Mutating an antibody against an antibiotic biosynthesis monooxygenase

The target is an antibiotic biosynthesis monooxygenase from Gammaproteobacteria: MIAREWKARCPMAKKEGFIAYLYETGVKDTSATEGFKGAQIFGREVDELTFEVTLITYWPTRESIVAFAGQDIEVAKLYPEDDDYELDPDTFVRHYDVIENHWV

The starting antibody Fv, with each chain numbered sequentially, is: VH: QVQLVQSGAEVKKPGASVKVSCKASGYTFTDHNIHWVRQAPGQGLEWMGRIGPLRGLKKYAPRLQDRVTMTRDTSTSTVYMELSSLRSEDTAVYYCARFNRKGGKKNAYWGQGTTVTVSS VL: DVVMTQSPLSLPVTLGQPASISCKSSQSLLQSNYVSDLNWFQQRPGQSPRRLIYEISNRDSGVPDRFSGSGSGTDFTLKISRVEAEDVGVYYCMQRSYQGATFGQGTRLEIK

Predicted complex (target, then binder):
């Protein structure tokens, strides 16, 4: 299983709007793609003005990620509405082999 | 009502700079990016760039990126576009615009335009 | 850089007849790293532009239902079902992504 990690920073004032938007575009689009296994949205306040979001999506194979992100899976997929949030997105994403999963 | 009100017409010589202002009202200024679009006489629309009001985050058209600077002043709800090293082909009407549909607002809004004339 | 190409560039139409304007992108607006929104604008003589259509087919508030947009991938169309005298002007398609925006060249609609 592969975890795909994307990070972005937005102004604190746009935090709630961006989280809702990310669900509608990032989570819904990936959850509609064959092979998709799950998603998590993490957040932290970097400082009083800056909120950082991490989107983790889980996939069985690299080929299943290609169906979502195209052939160059290391390049982030960005949407026109990302501009509305004054986003500072990662333009490249990381992929990890999931070695262990322990849920309660 | 959403309004974008631009500064008045300018006449400039080649090699000078121009700075056009766009004052926003009728909405929360920090919610929406402002775009700049120009139109030379008898020509089509050319996108110049955009700026985010909270962080000043910018994107410029590649053709203009070496000469254009966009800034904002949140205390006055005003965006500025500065074009340096002016040439005769920079003669145009310059528009500010708000394109997004966030918050249930569906319309795009445009300023009235600012005519910049570059002549010897 | 995404190039938007409109055809025709000049469109004389008889009053009350339909009109159709094509816009083609140099690359797919859905299969890029930068997903693009397709918009249509109208500019009447002596006025600022006005958006008619966003996201390919959605009319802005107050735009008559005789205007419709369609298309996918690289091929997009604006249709006017019955041209009225007030429709005279120049029509532009525009793609917008996180990277920025580009306009088509414009299509001048005139009454014959």
């Amino acid at each position: 299983m592969i975890a795909r990690e994307w990070k972005a920073r937005c102004p604190m004032a746009k935090k709630e709007g961006f989280i809702a938007y990310l669900y509608e575009t990032g989570v819904k689009d990936t959850s509609a793609t064959e092979g998709f296994k799950g998603a998590q949205i993490f957040g932290r306040e970097v400082d009083e003005l800056t909120f950082e979001v991490t989107l983790i999506t889980y996939w069985p194979t690299r080929e299943s990620i290609v169906a979502f992100a195209g052939q160059d899976i290391e390049v982030a997929k960005l949407y026109p509405e990302d501009d509305d949030y004054e986003l500072d997105p990662d333009t490249f994403v990381r992929h990890y082999d999931v070695i262990e999963n322990h849920w309660v | 009502q959403v309004q974008l009100v631009q500064s008045g017409a300018e006449v400039k010589k080649p090699g000078a700079s121009v700075k056009v202002s766009c004052k926003a009202s009728g909405y929360t200024f920090t919610d929406h990016n402002i775009h700049w679009v120009r139109q030379a006489p008898g020509q089509g629309l050319e996108w110049m760039g955009r700026i985010g009001p909270l962080r000043g985050l910018k994107k410029y058209a590649p053709r203009l990126q070496d000469r254009v600077t966009m800034t904002r002043d949140t205390s006055t709800s005003t965006v500025y576009m500065e074009l340096s090293s002016l040439r005769s082909e920079d003669t145009a009407v310059y528009y500010c615009a708000r394109f997004n549909r966030k918050g249930g607002k569906k319309n795009a809004y445009w300023g009235q335009g600012t005519t910049v004339t570059v002549s010897s | 850089d995404v190039v938007m190409t409109q055809s025709p560039l000049s469109l004389p139409v008889t009053l009350g007849q339909p009109a159709s304007i094509s816009c083609k992108s140099s690359q797919s607006l859905l299969q890029s790293n930068y997903v693009s929104d397709l918009n249509w604008f109208q500019q009447r003589p002596g006025q600022s532009p006005r958006r008619l259509i966003y996201e390919i087919s959605n009319r802005d508030s107050g735009v008559p239902d005789r205007f419709s947009g369609s298309g996918s991938g690289t091929d997009f169309t604006l249709k006017i079902s019955r041209v009225e005298a007030e429709d005279v002007g120049v029509y532009y398609c525009m793609q917008r992504s996180y990277q920025g925006a580009t306009f088509g060249q414009g299509t001048r609609l005139e009454i014959k």

All structures and binding effects described here are computed, and none is measured.

Trial 1 mutates heavy histidine 32 to tyrosine, and the design scores above the start. The histidine only grazes target Lys14, and the tyrosine has no lasting target contact, so the benefit is probably indirect. Heavy Arg101 trades its salt bridge with target Glu81 for packing against target Asp84, while heavy Lys102 settles against that glutamate. This design becomes the running best.

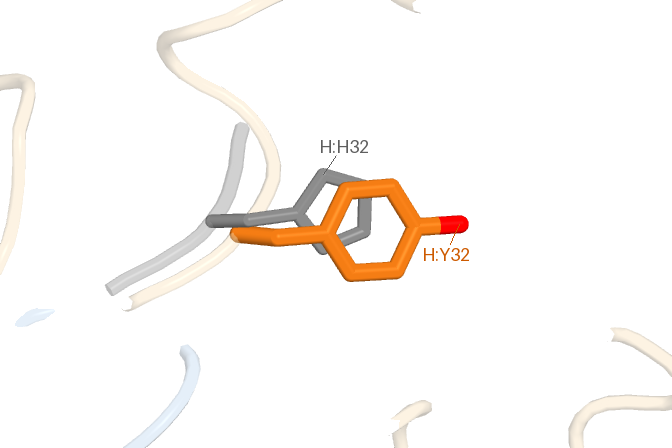
Heavy histidine 32 to tyrosine, with the old side chain gray and the new one orange; target residues, blue in close-ups, are too distant to appear here. Each close-up shows one of several predicted models, with close polar atoms joined by dashes; the text goes by what most predictions agree on, which may be fewer bonds.

Trial 2 changes heavy arginine 55 to leucine and heavy lysine 102 to arginine, and predicted affinity is higher. Leucine keeps the packing against target Pro11 and Glu86 and the hydrogen bond from its own backbone, giving up the arginine's bond to the Glu86 backbone. Heavy Arg102 adds a backbone hydrogen bond to target Glu81, and heavy Lys59 gains a salt bridge with target Asp83. Neither mutation can be credited alone, and both are carried forward.

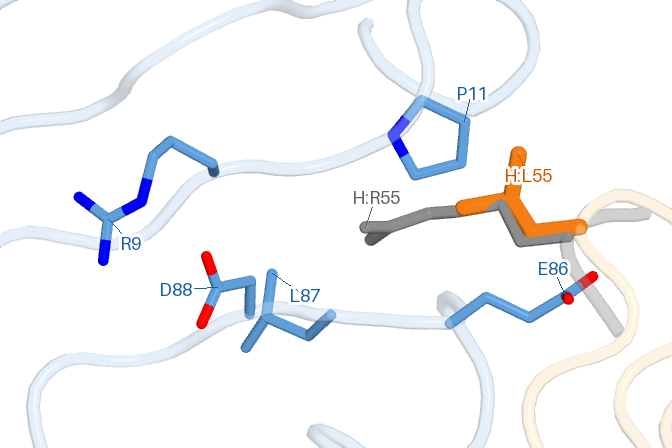
Heavy arginine 55 to leucine, beside target Arg9, Pro11 and Glu86.

Trial 3, heavy asparagine 33 to glycine, is predicted to weaken binding greatly. The asparagine hydrogen-bonds to both the side chain and the backbone of target Asp83. Glycine offers only a backbone bond to target Asp84, and the heavy Lys59 salt bridge disappears too. The amide seems to anchor Asp83, and the running best keeps it.

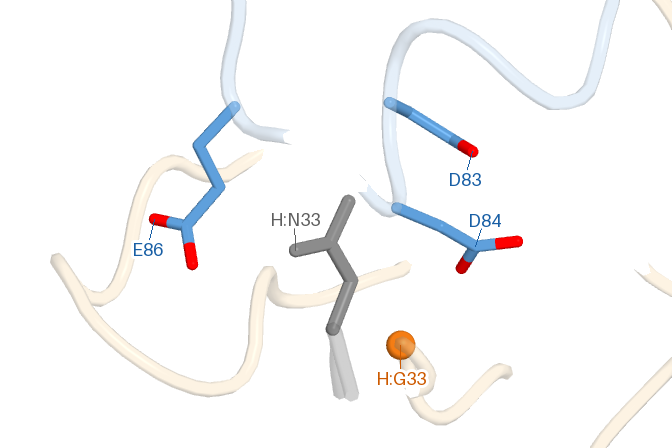
Heavy asparagine 33 to glycine, with target Asp83, Asp84 and Glu86.

In trial 4, light asparagine 58 to lysine leaves predicted affinity about the same. Neither residue makes a stable contact with the target, so the added positive charge apparently finds no partner. The mutation is not kept.

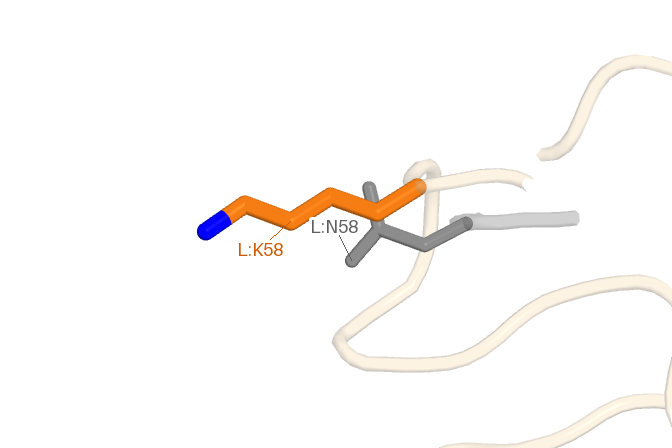
Light asparagine 58 to lysine, with no target residue near enough to draw.

Trial 5 pairs heavy asparagine 33 to serine with heavy alanine 108 to aspartate, and scores below the running best. The shorter serine still bonds to the backbone of target Asp83 but loses hold of its side chain, bonding to target Asp84 instead. Salt bridges from heavy Lys59 and light Arg96 to these aspartates vanish. Heavy position 108 has no stable target contact either way, which makes serine the likelier cause. Both mutations are dropped.

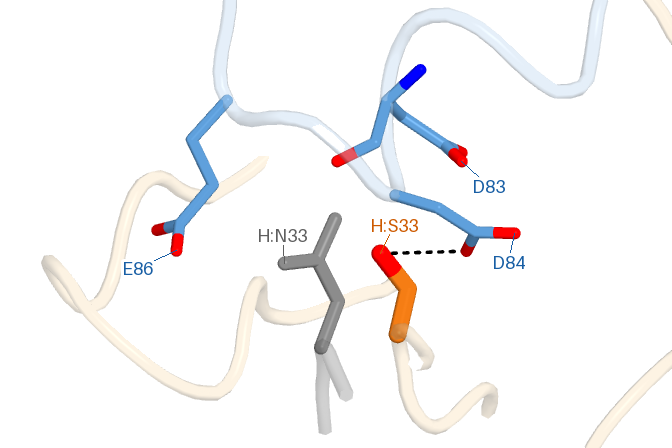
Heavy asparagine 33 to serine, with target Asp83, Asp84 and Glu86.

Trial 6 changes heavy glycine 52 to threonine and heavy proline 53 to leucine, and scores about level with the running best. Threonine packs against and hydrogen-bonds to target Glu86, which glycine only brushes, while leucine stays as peripheral as proline. The added contacts bring no clear net gain, and neither mutation is retained.

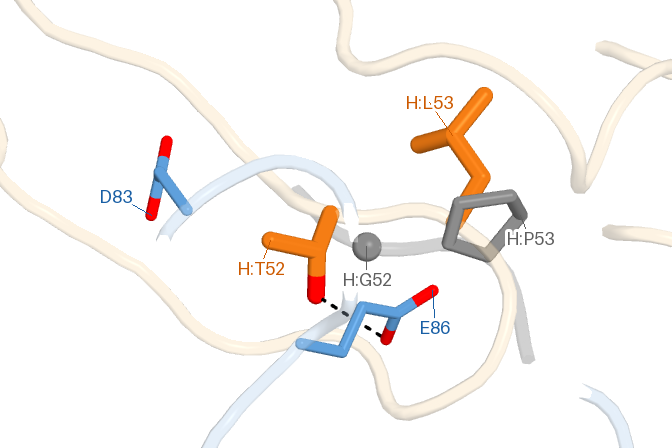
Heavy glycine 52 to threonine and proline 53 to leucine, near target Asp83 and Glu86.

Trial 7 combines heavy glycine 52 to threonine, heavy leucine 57 to glutamate and light asparagine 58 to lysine, and is expected to hurt severely. The antibody cannot be placed reliably on the target, so its new contacts are unknown. Heavy Leu57 lies against target Glu86, where a glutamate could be repelled. The other mutations appear in neutral trials, which points toward the glutamate without isolating it. The running best stands.

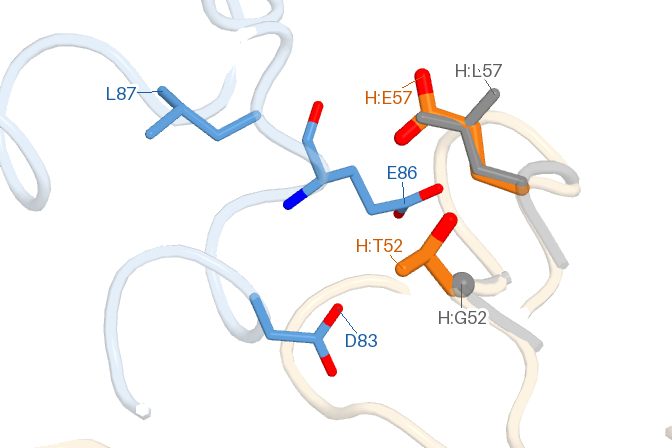
Heavy leucine 57 to glutamate and glycine 52 to threonine, laid onto the earlier pose beside target Asp83, Glu86 and Leu87.

Trial 8 makes heavy asparagine 33 to serine alone, and predicted affinity is far lower. No trustworthy pose emerges, but the result fits the idea that asparagine's longer amide is needed to hold target Asp83. The contacts do not explain why serine fares less badly alongside heavy Asp108 in trial 5. Asparagine stays.

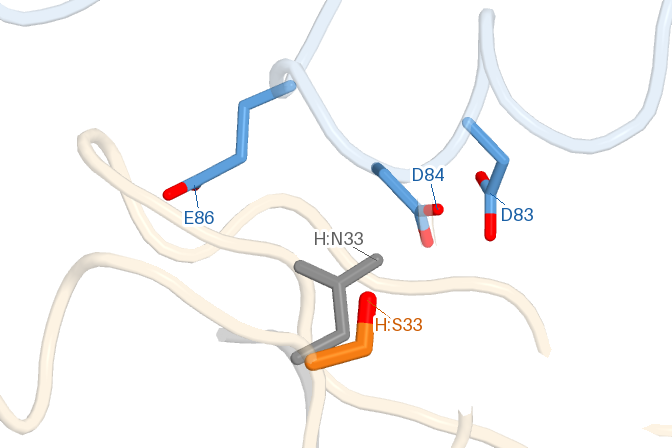
Heavy asparagine 33 to serine, laid onto the earlier pose with target Asp83, Asp84 and Glu86.

Trial 9 mutates heavy arginine 50 to lysine, light asparagine 33 to tryptophan and light valine 35 to tryptophan, a set predicted to diminish binding. Heavy Arg50 packs against target Asp83 and forms a salt bridge with it, whereas lysine pairs with target Glu81. Both light positions lose their backbone hydrogen bonds to target Leu78, with light Trp33 now against target Ala69 and Gly70, and light Trp35 against target Pro80. The bulky rings may displace the loop, though the lysine could share the blame. None is kept.

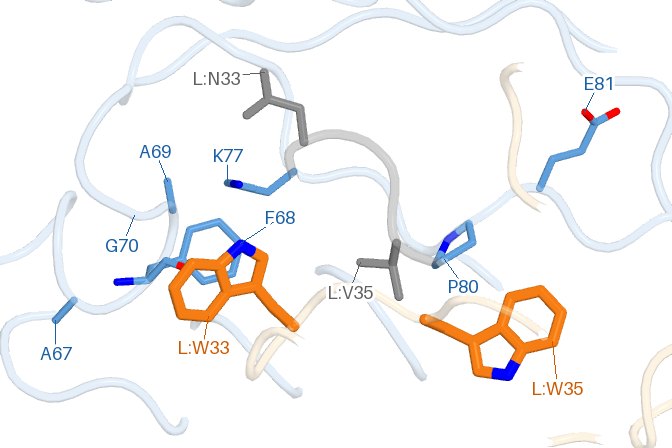
Light asparagine 33 and valine 35 to tryptophan, with the old binder laid onto the new pose near target Ala69, Gly70, Lys77 and Pro80.

With heavy glycine 52 to glutamate, trial 10 scores far below the running best. There is no dependable pose to inspect. The glycine sits at the edge of target Glu86, and threonine is tolerated there in trial 6, so glutamate's negative charge or greater length is the probable problem. The mutation is discarded.

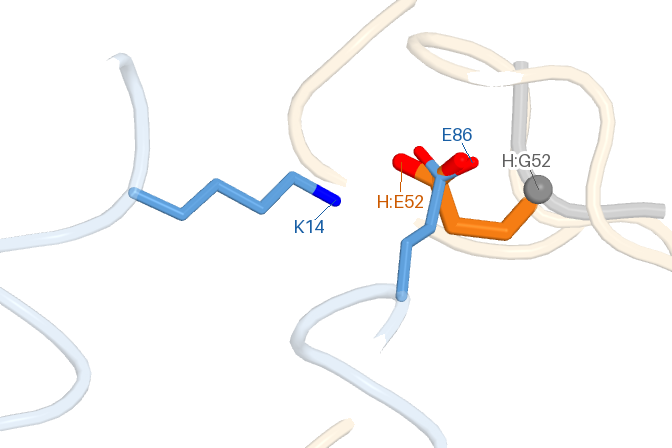
Heavy glycine 52 to glutamate, laid onto the earlier pose near target Lys14 and Glu86.

Trial 11 changes heavy leucine 55 to arginine and light valine 35 to proline, and is predicted to weaken binding sharply. The complex is too uncertain to show new contacts. Arginine at heavy 55 is compatible with the starting pose, so suspicion falls on proline. Light Val35 pairs its backbone with that of target Leu78, and proline, which has no amide hydrogen and restricts backbone shape, could disrupt that pairing. The running best is unchanged.

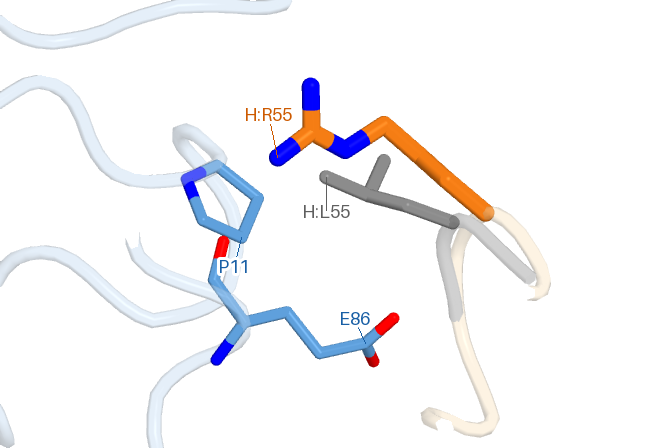
Heavy leucine 55 to arginine, laid onto the earlier pose beside target Pro11 and Glu86.

Trial 12, light asparagine 33 to methionine, is expected to make little difference. Methionine preserves the packing against target Val75 and the backbone bond to target Leu78, and also reaches target Thr91. The backbone may matter more here than the exact side chain, provided that side chain fits. The mutation is not carried forward.

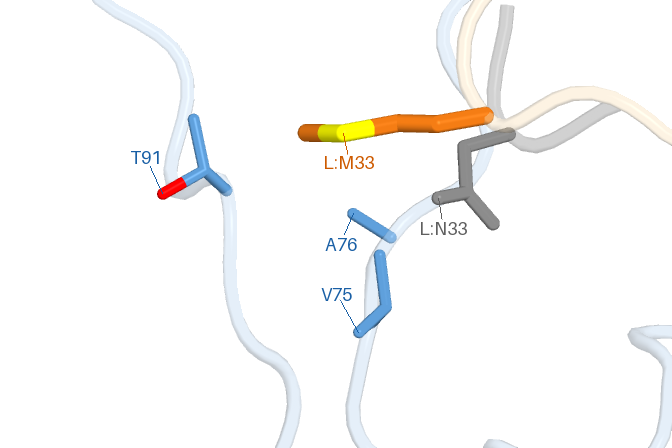
Light asparagine 33 to methionine, with target Val75, Ala76 and Thr91.

Trial 13 mutates heavy arginine 50 to glutamate and heavy arginine 101 to leucine, and predicted affinity is lower. At heavy 50, a salt bridge with target Asp83 gives way to neighboring negative charges. Leucine retains the packing against target Asp84 and Tyr85 and removes a positive charge near target Lys14. The charge reversal is thus the more plausible cause, although it is not tested alone. Both arginines stay.

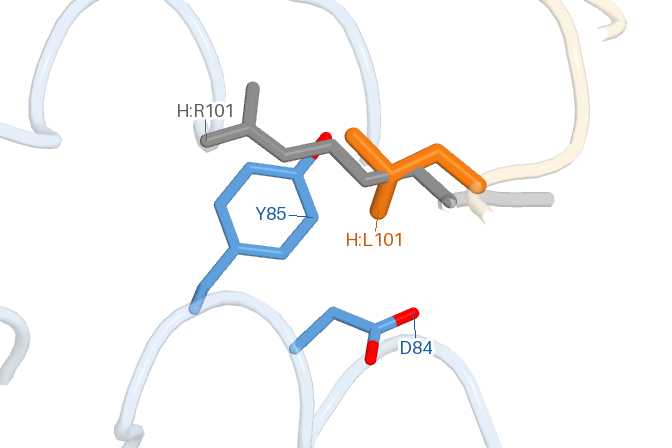
Heavy arginine 101 to leucine, beside target Asp84 and Tyr85.

Trial 14 brings together heavy lysine 105 to glutamate, light leucine 30 to aspartate and light serine 97 to asparagine, and is predicted to boost binding. Light Asp30 makes a backbone hydrogen bond to target Lys77, which leucine only skims. Light position 97 remains marginal to target Pro80, and heavy 105 has no lasting contact before or after. Nearby, however, heavy Arg101 and the backbones of heavy Arg102 and Gly103 gain hydrogen bonds to target Tyr85, suggesting a better seated loop. The contributions cannot be separated, and all three mutations join the running best.

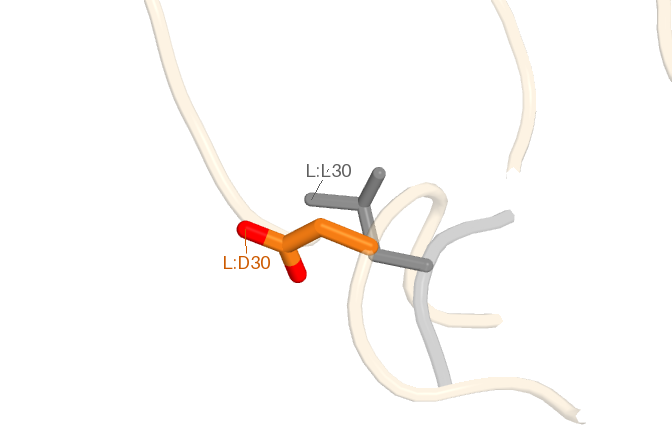
Light leucine 30 to aspartate, with no target residue near enough to draw.

Trial 15 changes heavy arginine 101 to glutamate, arginine 102 to methionine and glycine 103 to arginine, which together are expected to hurt. The original stretch hydrogen-bonds to target Tyr85, and its Arg102 packs against target Tyr21 and Thr25 and forms a salt bridge with target Glu81. Afterwards the glutamate hardly reaches target Asp84, the methionine rests against it, and the new arginine pairs with target Glu24. That new salt bridge apparently cannot replace the lost network, and the set is dropped.

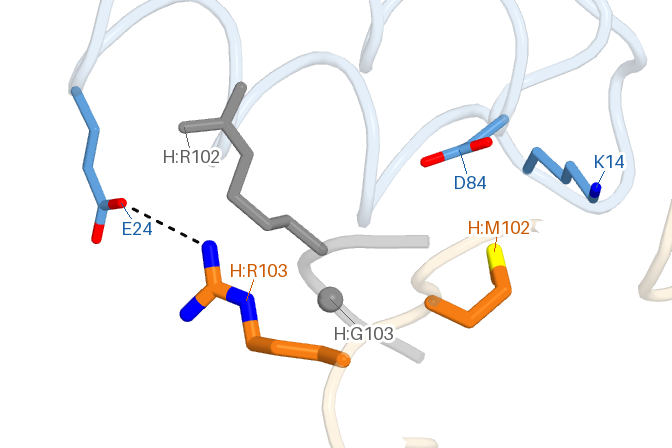
Heavy arginine 102 to methionine and glycine 103 to arginine, with the old binder laid onto the new pose near target Lys14, Glu24 and Asp84.

In trial 16, heavy aspartate 31 to tyrosine with light serine 32 to threonine scores far below the running best. Both positions remain on the fringe, the first by target Lys14 and Asp84 and the second by target Lys77, so their own contacts do not explain the drop. Heavy Arg101 loses its packing and hydrogen bond with target Tyr85, hinting at an indirect effect. Neither mutation is kept.

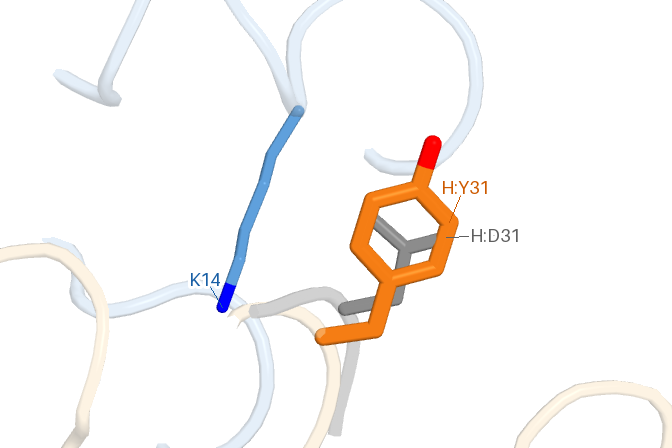
Heavy aspartate 31 to tyrosine, near target Lys14.

Trial 17 mutates heavy glycine 56 to tyrosine, heavy glycine 104 to tryptophan and light serine 32 to tyrosine, and predicted affinity is much lower. The original residues scarcely meet the target. Heavy Tyr56 gains a backbone bond to target Glu86 and light Tyr32 lies against target Phe68, Ala69 and Gly70, while the tryptophan finds no stable partner. The pose shifts, costing heavy Thr30 its bond to target Lys14, and heavy Asn33 and Arg50 part of their hold on target Asp83. The added bulk seems to buy new contacts at the expense of established ones, and the running best stands.

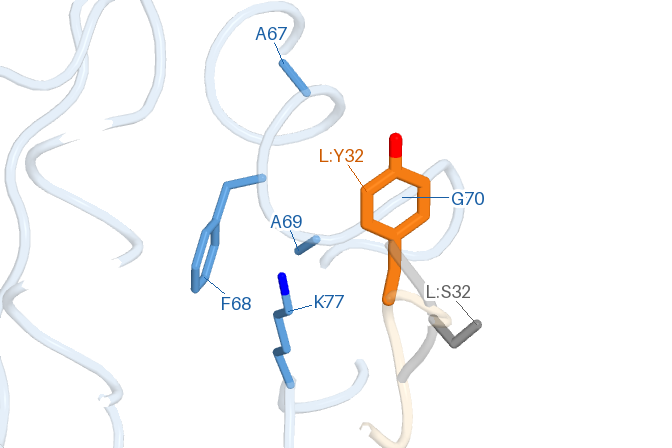
Light serine 32 to tyrosine, with target Phe68, Ala69, Gly70 and Lys77.

Trial 18, light valine 35 to proline alone, is predicted to diminish binding. Proline still touches target Lys77 but loses valine's packing against target Tyr79 and its backbone bond to target Leu78. This supports the suspicion from trial 11, although the penalty is smaller here, so proline may not explain all of that result. Valine stays.

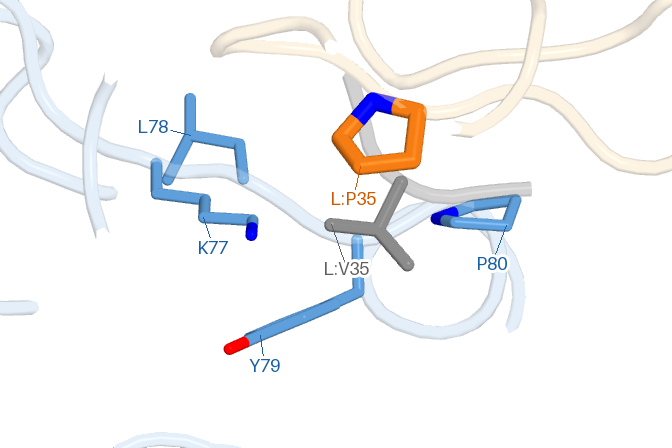
Light valine 35 to proline, with target Lys77, Leu78, Tyr79 and Pro80.

The overall best design comes from trial 14 and carries heavy Tyr32, Leu55, Arg102 and Glu105 with light Asp30 and Asn97. It scores far above the start, and its interface is predicted with moderate confidence.

Its sequence is: VH: QVQLVQSGAEVKKPGASVKVSCKASGYTFTDYNIHWVRQAPGQGLEWMGRIGPLLGLKKYAPRLQDRVTMTRDTSTSTVYMELSSLRSEDTAVYYCARFNRRGGEKNAYWGQGTTVTVSS VL: DVVMTQSPLSLPVTLGQPASISCKSSQSLDQSNYVSDLNWFQQRPGQSPRRLIYEISNRDSGVPDRFSGSGSGTDFTLKISRVEAEDVGVYYCMQRNYQGATFGQGTRLEIK

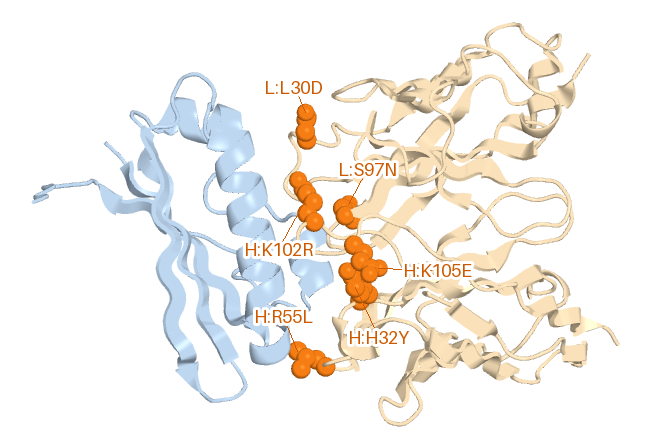
The whole final complex, with the target pale blue, the binder pale orange and side chains that differ from the start as orange spheres.

The predictions favor a binder that meets the target's acidic stretch from Glu81 to Glu86 with positive charges and well-placed hydrogen bonds. Target Asp83 is best served by asparagine at heavy 33, supported by heavy Arg50 and Lys59, while light Arg96 pairs with target Asp84. Arginines at heavy 101 and 102, followed by glycine, engage target Glu81 and Tyr85. Leucines at heavy 54 and 55 supply nonpolar packing against target Pro11 and backbone bonds to target Glu86. Light 33 and 35 need side chains that preserve backbone pairing with target Leu78: asparagine or methionine at the first, and valine at the second.

The predictions disfavor shrinking heavy Asn33, placing glutamate at heavy 52 and placing proline at light 35. Combined mutations also argue, less firmly, against glutamate at heavy 50 or 57 and against large aromatic residues at the rim that disturb the pose. Acidic residues can be accommodated elsewhere, as at heavy 105 and light 30, so charge is best judged against its immediate neighbors, and any new contact against those it displaces.